Target: Colicin D immunity protein domain-containing protein from Antrihabitans stalactiti.

Target sequence: MHDIRGAELKRGDRGGGLLPMIGRFVTGTSTAQEFELEYLIAFKNDVDRWPESQFALLDSLFADVDDYVADPALRAEVGGLDDDQLRDRARAVYESVGHNI

Starting nanobody, numbered sequentially along the chain: QVQLQESGGGLVQAGGSLRLSCAASGHTSSIRVMGWFRQAPGKEREFVGAINWDTGFTSYADSVKDRFTISRDNAKNTVYLEMNNLKPEDTAVYYCAALVKLGPGSSGSGRYFYWGQGTQVTVSS

The predicted pose of the binder on its target:
């Protein structure tokens, strides 16, 4: 089912879009490196249209993904999120978009 | 700005192989992800695969998994799409795209893919 809130959101609640992708990462089905590539591409490439409040959450997650650094040696040099921090950010967004009233 | 030029397209028989190249020039130090997309006549553009510029990690669409391989040559600022076991449904214009690394606090809504002009791949039986 594509609905996030029960009421039909015309384009922001498609089942093949961002929300299932985030869910797979949150539940551990995909790795952080897989999620990084998938999310950066999907968010930028003609993804679902969202209500403004939900878009802001998805946009903030894009910024977190952009701040993610998979390589520990590089992360020690430039900072950034590690796998667990990114998953925590994704979980917060996933839950908020799913419960946003 | 980043400029992308695809090459290597052409006509190939089903079951055959073809290797596409995408050469990047300009502000290439800012590239974060290189991707491949394709668009068949009358269809929406679809994702094929992508590579993380720094780590070399790749991800692919299910329809091409195990047949297509993306690799990079960072010295030449070039990524490749090696296509094996080609099928008529792979016929499309193939586009290379680059996503540029964002600065701290940047919104995703203002980020750009830079796109190449495309190269035609035609798979005949």
């Amino acid at each position: 089912m594509h609905d996030i809130r029960g009421a039909e959101l015309k384009r922001g609640d498609r089942g093949g879009g961002l929300l299932p992708m985030i869910g797979r990462f949150v539940t551990g089905t995909s790795t952080a490196q897989e999620f990084e590539l998938e999310y950066l591409i999907a968010f930028k490439n003609d993804v679902d249209r969202w209500p403004e409040s939900q878009f802001a959450l998805l946009d903030s997650l894009f910024a977190d993904v952009d701040d993610y650094v998979a390589d520990p040696a590089l992360r020690a040099e430039v900072g950034g999120l590690d796998d667990d921090q990114l998953r925590d950010r994704a979980r917060a967004v996933y839950e908020s978009v799913g419960h946003n009233i | 700005q980043v400029q992308l030029q695809e090459s290597g397209g052409g006509l190939v028989q089903a079951g055959g192989s073809l290797r596409l190249s995408c050469a990047a020039s300009g502000h290439t130090s800012s590239i974060r992800v290189m991707g491949w997309f394709r668009q068949a006549p009358g269809k929406e553009r679809e994702f094929v695969g992508a590579i993380n510029w720094d780590t070399g990690f790749t991800s692919y669409a299910d329809s091409v998994k195990d047949r297509f391989t993306i690799s990079r040559d960072n010295a030449k600022n070039t990524v490749y799409l090696e296509m094996n076991n080609l099928k008529p449904e792979d016929t499309a214009v193939y586009y290379c795209a680059a996503l540029v690394k964002l600065g701290p606090g940047s919104s995703g809504s203002g980020r750009y893919f830079y796109w190449g002009q495309g190269t035609q791949v035609t798979v005949s039986s």

All structures and binding effects here come from computation, not measurement.

## Step 1: V33→I

Problem: The starting binder has no reliable pose, so V33 in CDR1 has no assignable contacts. True or false: V33→I changes predicted binding very little.

Solution: True. I33 rests against target L37 and L40, but the added carbon brings no clear benefit. The starting design remains the incumbent.

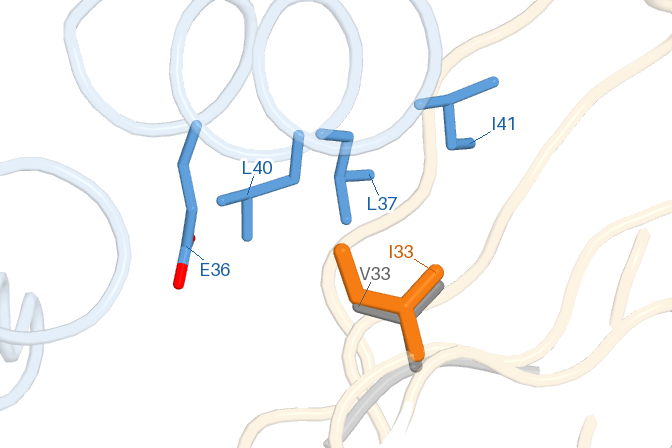
V33→I near target E36, L37, L40 and I41, with the old side chain gray, the new one orange and the target blue. The close-ups each come from a single predicted structure, whose polar contacts are dashed; the text counts only contacts that most of the models share.

## Step 2: N52→I

Problem: The partners of N52 in CDR2 are likewise uncertain. What happens to predicted binding in the N52→I variant?

Solution: It rises sharply, and this variant becomes the incumbent. I52 packs against target E36 and L37. A hydrocarbon side chain probably suits the leucine and the glutamate's carbon stem better than a polar amide does.

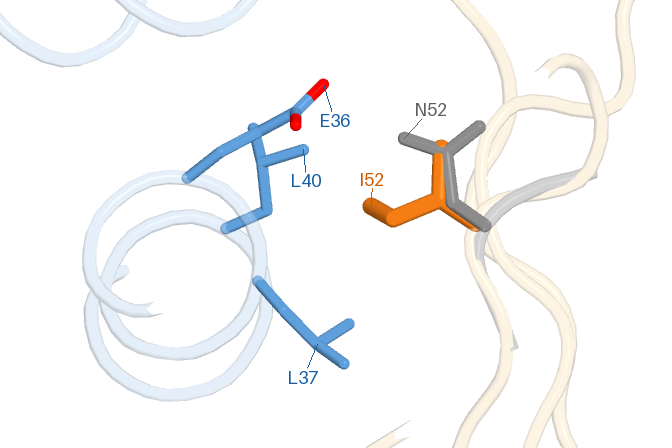
N52→I near target E36, L37 and L40, with the old binder laid onto the new pose.

## Step 3: I52→G

Problem: The binder's I52 lies against target E36 and L37. Does I52→G weaken the modelled interaction?

Solution: Yes, severely, and no dependable pose remains. Glycine leaves no side chain for packing and may also loosen CDR2. I52 stays.

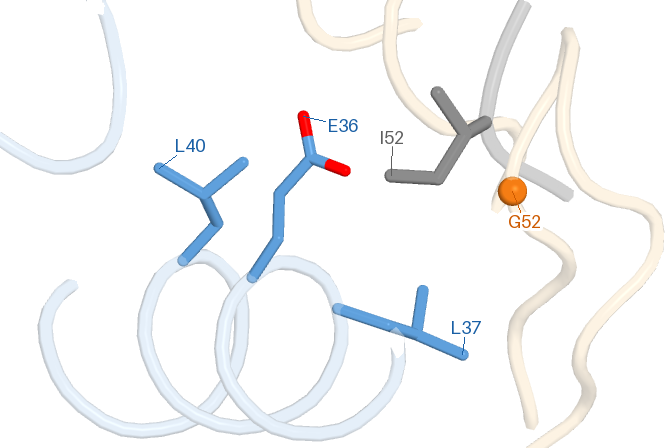
I52→G near target E36, L37 and L40.

## Step 4: I52→Y

Problem: I52→Y puts an aromatic ring at the position touching target E36 and L37. True or false: predicted binding changes very little.

Solution: False; it deteriorates greatly, and the pose becomes uncertain. The site seems to prefer a medium-sized aliphatic group, with tyrosine probably too bulky. I52 is kept.

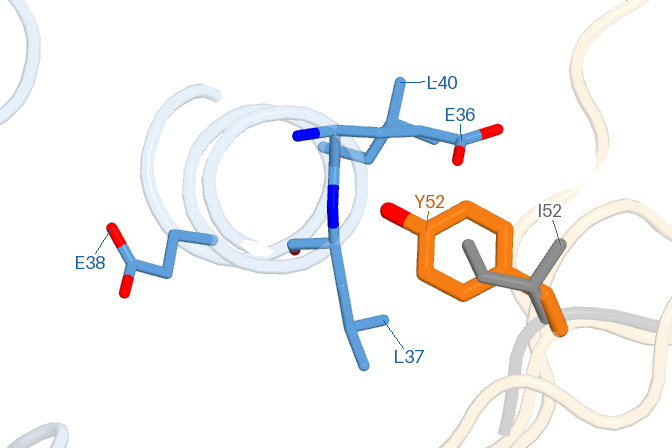
I52→Y near target E36, L37, E38 and L40, with the variant laid onto the earlier pose.

## Step 5: F57→S

Problem: F57 in CDR2 covers target Q33, E34 and L37. What happens to predicted binding with F57→S?

Solution: It falls steeply, leaving no reliable pose. Small, polar serine presumably cannot replace the ring's broad contact with the helix. F57 stays.

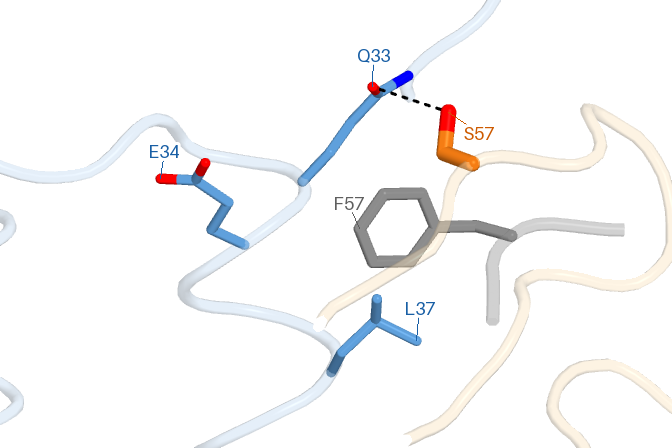
F57→S near target Q33, E34 and L37.

## Step 6: L102→K

Problem: L102 in CDR3 packs against target F62, A63 and D66, and its backbone hydrogen-bonds to D66. Does L102→K weaken the modelled interaction?

Solution: Yes, greatly, so L102 is retained. K102 makes no lasting contact, and binder V33, F37 and S109 lose target L40, A7 and F55, respectively. Despite the nearby acid, this largely nonpolar patch appears to suit leucine better than a charged residue.

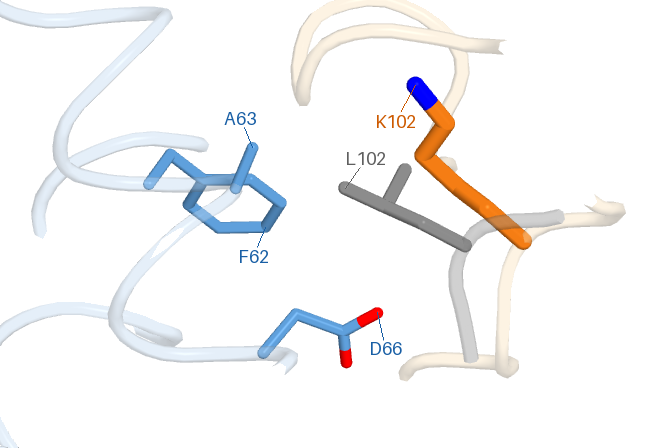
L102→K near target F62, A63 and D66.

## Step 7: F57→L

Problem: F57→L puts an aliphatic side chain where the ring meets target Q33, E34 and L37. True or false: predicted binding changes very little.

Solution: False; it drops sharply, with no trustworthy pose. Taken with serine, this suggests that hydrophobicity alone is insufficient and the ring's size or flatness matters. F57 remains.

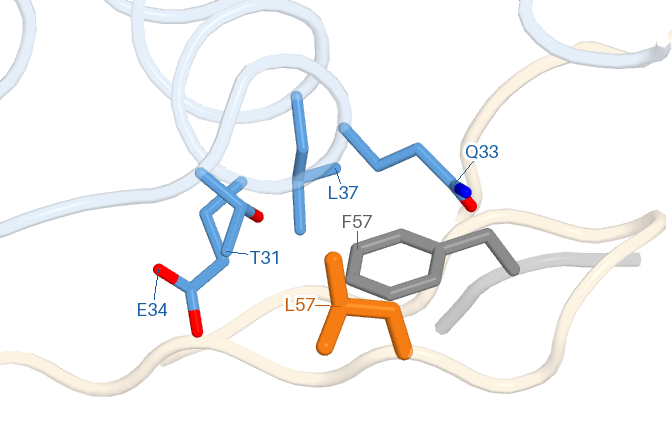
F57→L near target T31, Q33, E34 and L37.

## Step 8: G108→A

Problem: The backbone of G108 in CDR3 hydrogen-bonds to target K44 and D59. What happens to predicted binding with G108→A?

Solution: It stays about level. A108 touches target F43 and F62 and keeps the bond to D59, but loses the one to K44. Gain and loss may cancel, and the incumbent keeps G108.

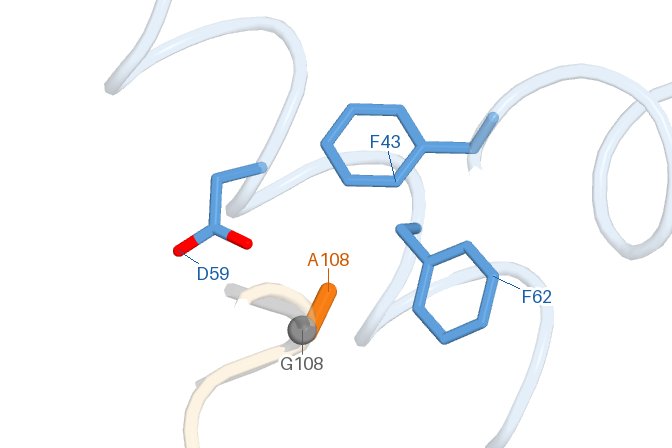
G108→A near target F43, D59 and F62.

## Step 9: T55→V

Problem: T55 in CDR2 only grazes target Q33. Does T55→V weaken the modelled interaction?

Solution: Yes, substantially, and the pose is no longer reliable. So faint a contact does not explain this; the threonine hydroxyl might help shape the loop. T55 stays.

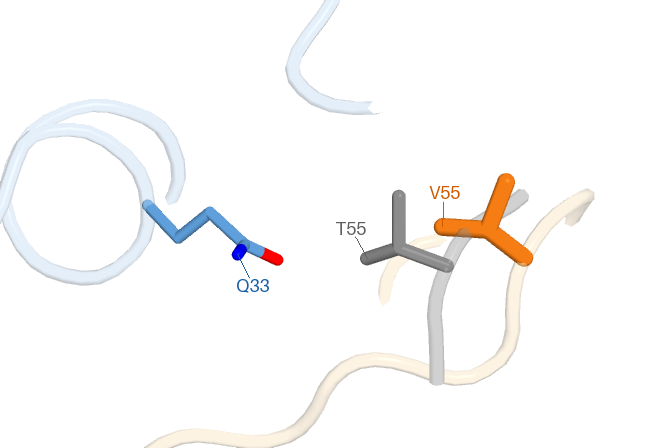
T55→V near target Q33.

## Step 10: V33→Y

Problem: In the incumbent, V33 sits against target L37 and L40. True or false: V33→Y changes predicted binding very little.

Solution: False; it worsens greatly, with no dependable pose. A space that accepts valine or isoleucine is probably too tight for tyrosine. The mutation is dropped.

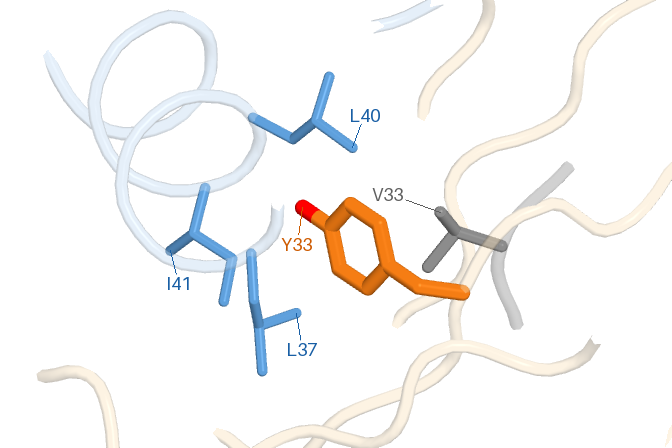
V33→Y near target L37, L40 and I41.

## Step 11: S59→D

Problem: S59 in CDR2 touches target L37. What happens to predicted binding with S59→D?

Solution: It barely moves. D59 on the binder still touches target L37 but brings a like charge near target E38, and binder F37 loses target A7. Aspartate may be tolerated because it is small. The incumbent keeps S59.

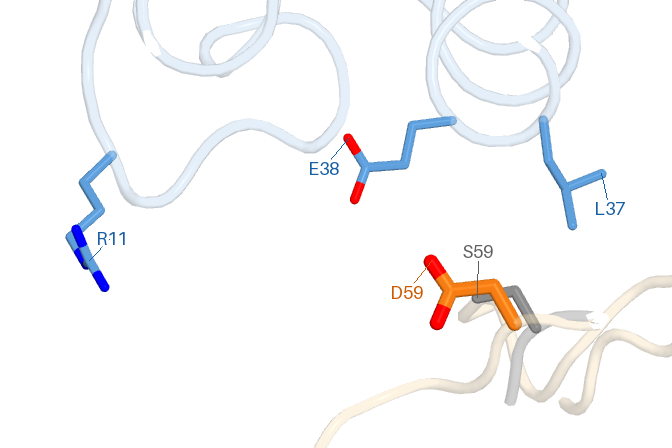
S59→D near target R11, L37 and E38.

## Step 12: G110→L

Problem: G110 in CDR3 just brushes target K44. Does G110→L weaken the modelled interaction?

Solution: Yes, severely, and no reliable pose is found. Direct contacts offer little explanation, though the loop may need glycine's backbone freedom. G110 stays.

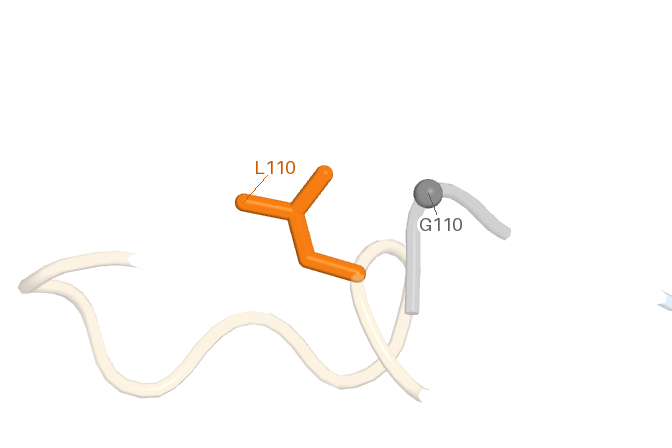
G110→L, with no target residue close enough to be drawn.

## Step 13: V33→L

Problem: V33→L lengthens the side chain that meets target L37 and L40. True or false: predicted binding changes very little.

Solution: False; it improves, giving a new incumbent. L33 packs against target L40 and I41. Binder R32 gains a hydrogen bond to the backbone of target Y68, while binder F37 loses target A7. Leucine branches farther out than valine or isoleucine, which probably lets it reach I41 without tyrosine's bulk.

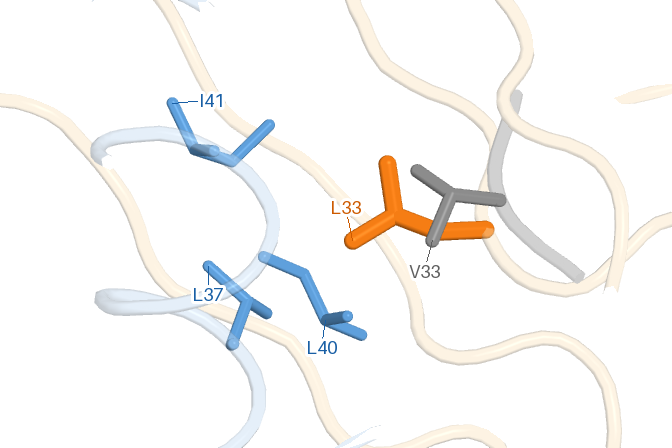
V33→L near target L37, L40 and I41.

## Step 14: R32→Y

Problem: R32 in CDR1 packs against target E36, L40 and D66, forms salt bridges with both acids, and hydrogen-bonds to the backbone of target V65, D66 and Y68. What happens to predicted binding with R32→Y?

Solution: It plunges, and the pose becomes uncertain. Neutral tyrosine cannot form those salt bridges, which likely anchor CDR1. R32 is retained.

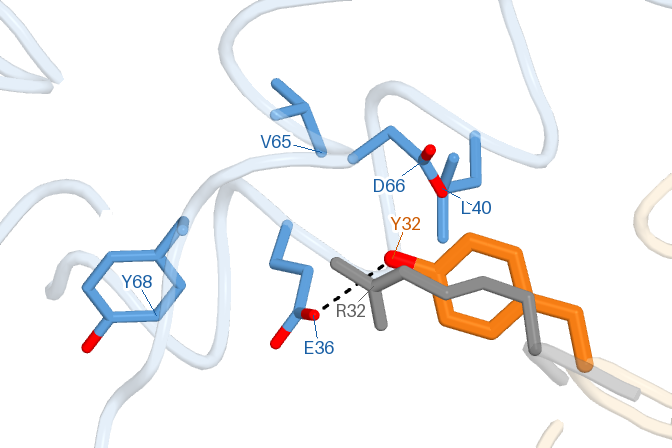
R32→Y near target E36, L40, V65, D66 and Y68.

## Step 15: R111→Y

Problem: R111 in CDR3 lies against target K44 and hydrogen-bonds to it through its own backbone. Does R111→Y weaken the modelled interaction?

Solution: No, it tightens, and this variant becomes the incumbent. Y111 keeps the backbone bond, packs against target F62 and D66, and hydrogen-bonds to D66. Binder S106 gains target A63, while binder R32 loses its packing on target D66 and its bonds to the D66 and Y68 backbone. The ring and hydroxyl likely suit this mixed surface, and removing a positive charge beside K44 may help.

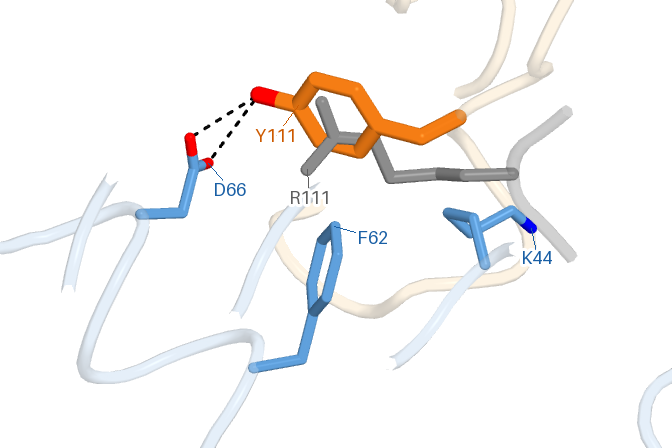
R111→Y near target K44, F62 and D66.

## Step 16: S59→W

Problem: S59→W places a large ring where the binder's serine touches target L37. True or false: predicted binding changes very little.

Solution: False; it deteriorates sharply. W59 contacts target L37, E38 and I41, but the binder sits in a different pose. Unlike serine or aspartate, tryptophan probably cannot fit the earlier arrangement. S59 stays.

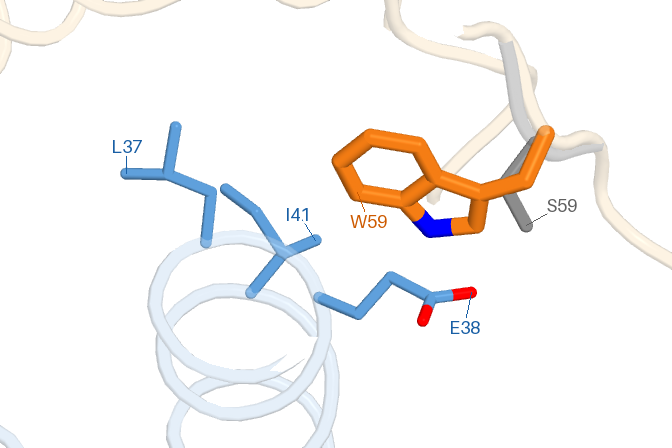
S59→W near target L37, E38 and I41, with the old binder laid onto the new pose.

## What the target wants

The best design carries V33→L, N52→I and R111→Y. It has a confidently modelled interface and is predicted to bind far better than the starting nanobody.

Final sequence: QVQLQESGGGLVQAGGSLRLSCAASGHTSSIRLMGWFRQAPGKEREFVGAIIWDTGFTSYADSVKDRFTISRDNAKNTVYLEMNNLKPEDTAVYYCAALVKLGPGSSGSGYYFYWGQGTQVTVSS

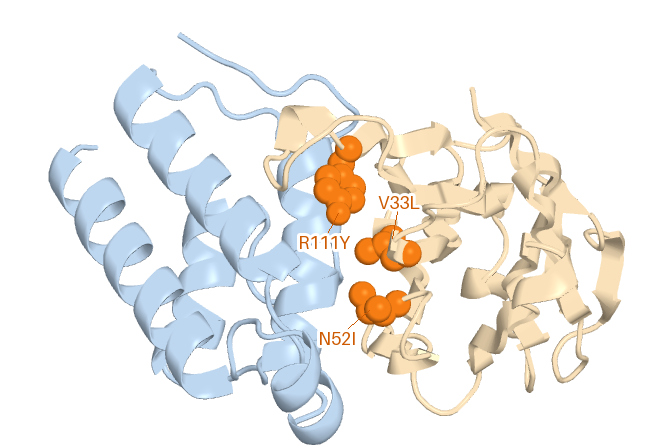
The final complex, with the target pale blue, the binder pale orange and the side chains that differ from the start as orange spheres.

The predictions favor well-fitted nonpolar side chains along the target helix bearing L37, L40 and I41: leucine at binder position 33, isoleucine at 52 and phenylalanine at 57, with a small residue at 59. Binder F47, A50, L99 and F113 also pack along this helix, and framework F37, R45 and W115 meet target L9, though none of these was varied.

For polar contacts, the models favor arginine at binder position 32, bridging target E36 and D66, and tyrosine at 111, against target F62 and D66. Glycine or alanine serves at 108, whose backbone bonds to target D59.

They disfavor large rings at binder positions 33, 52 and 59, a smaller side chain at 57, glycine or asparagine at 52, tyrosine at 32 and lysine at 102. They also favor leaving binder T55 and G110 alone, although both have little contact with the target.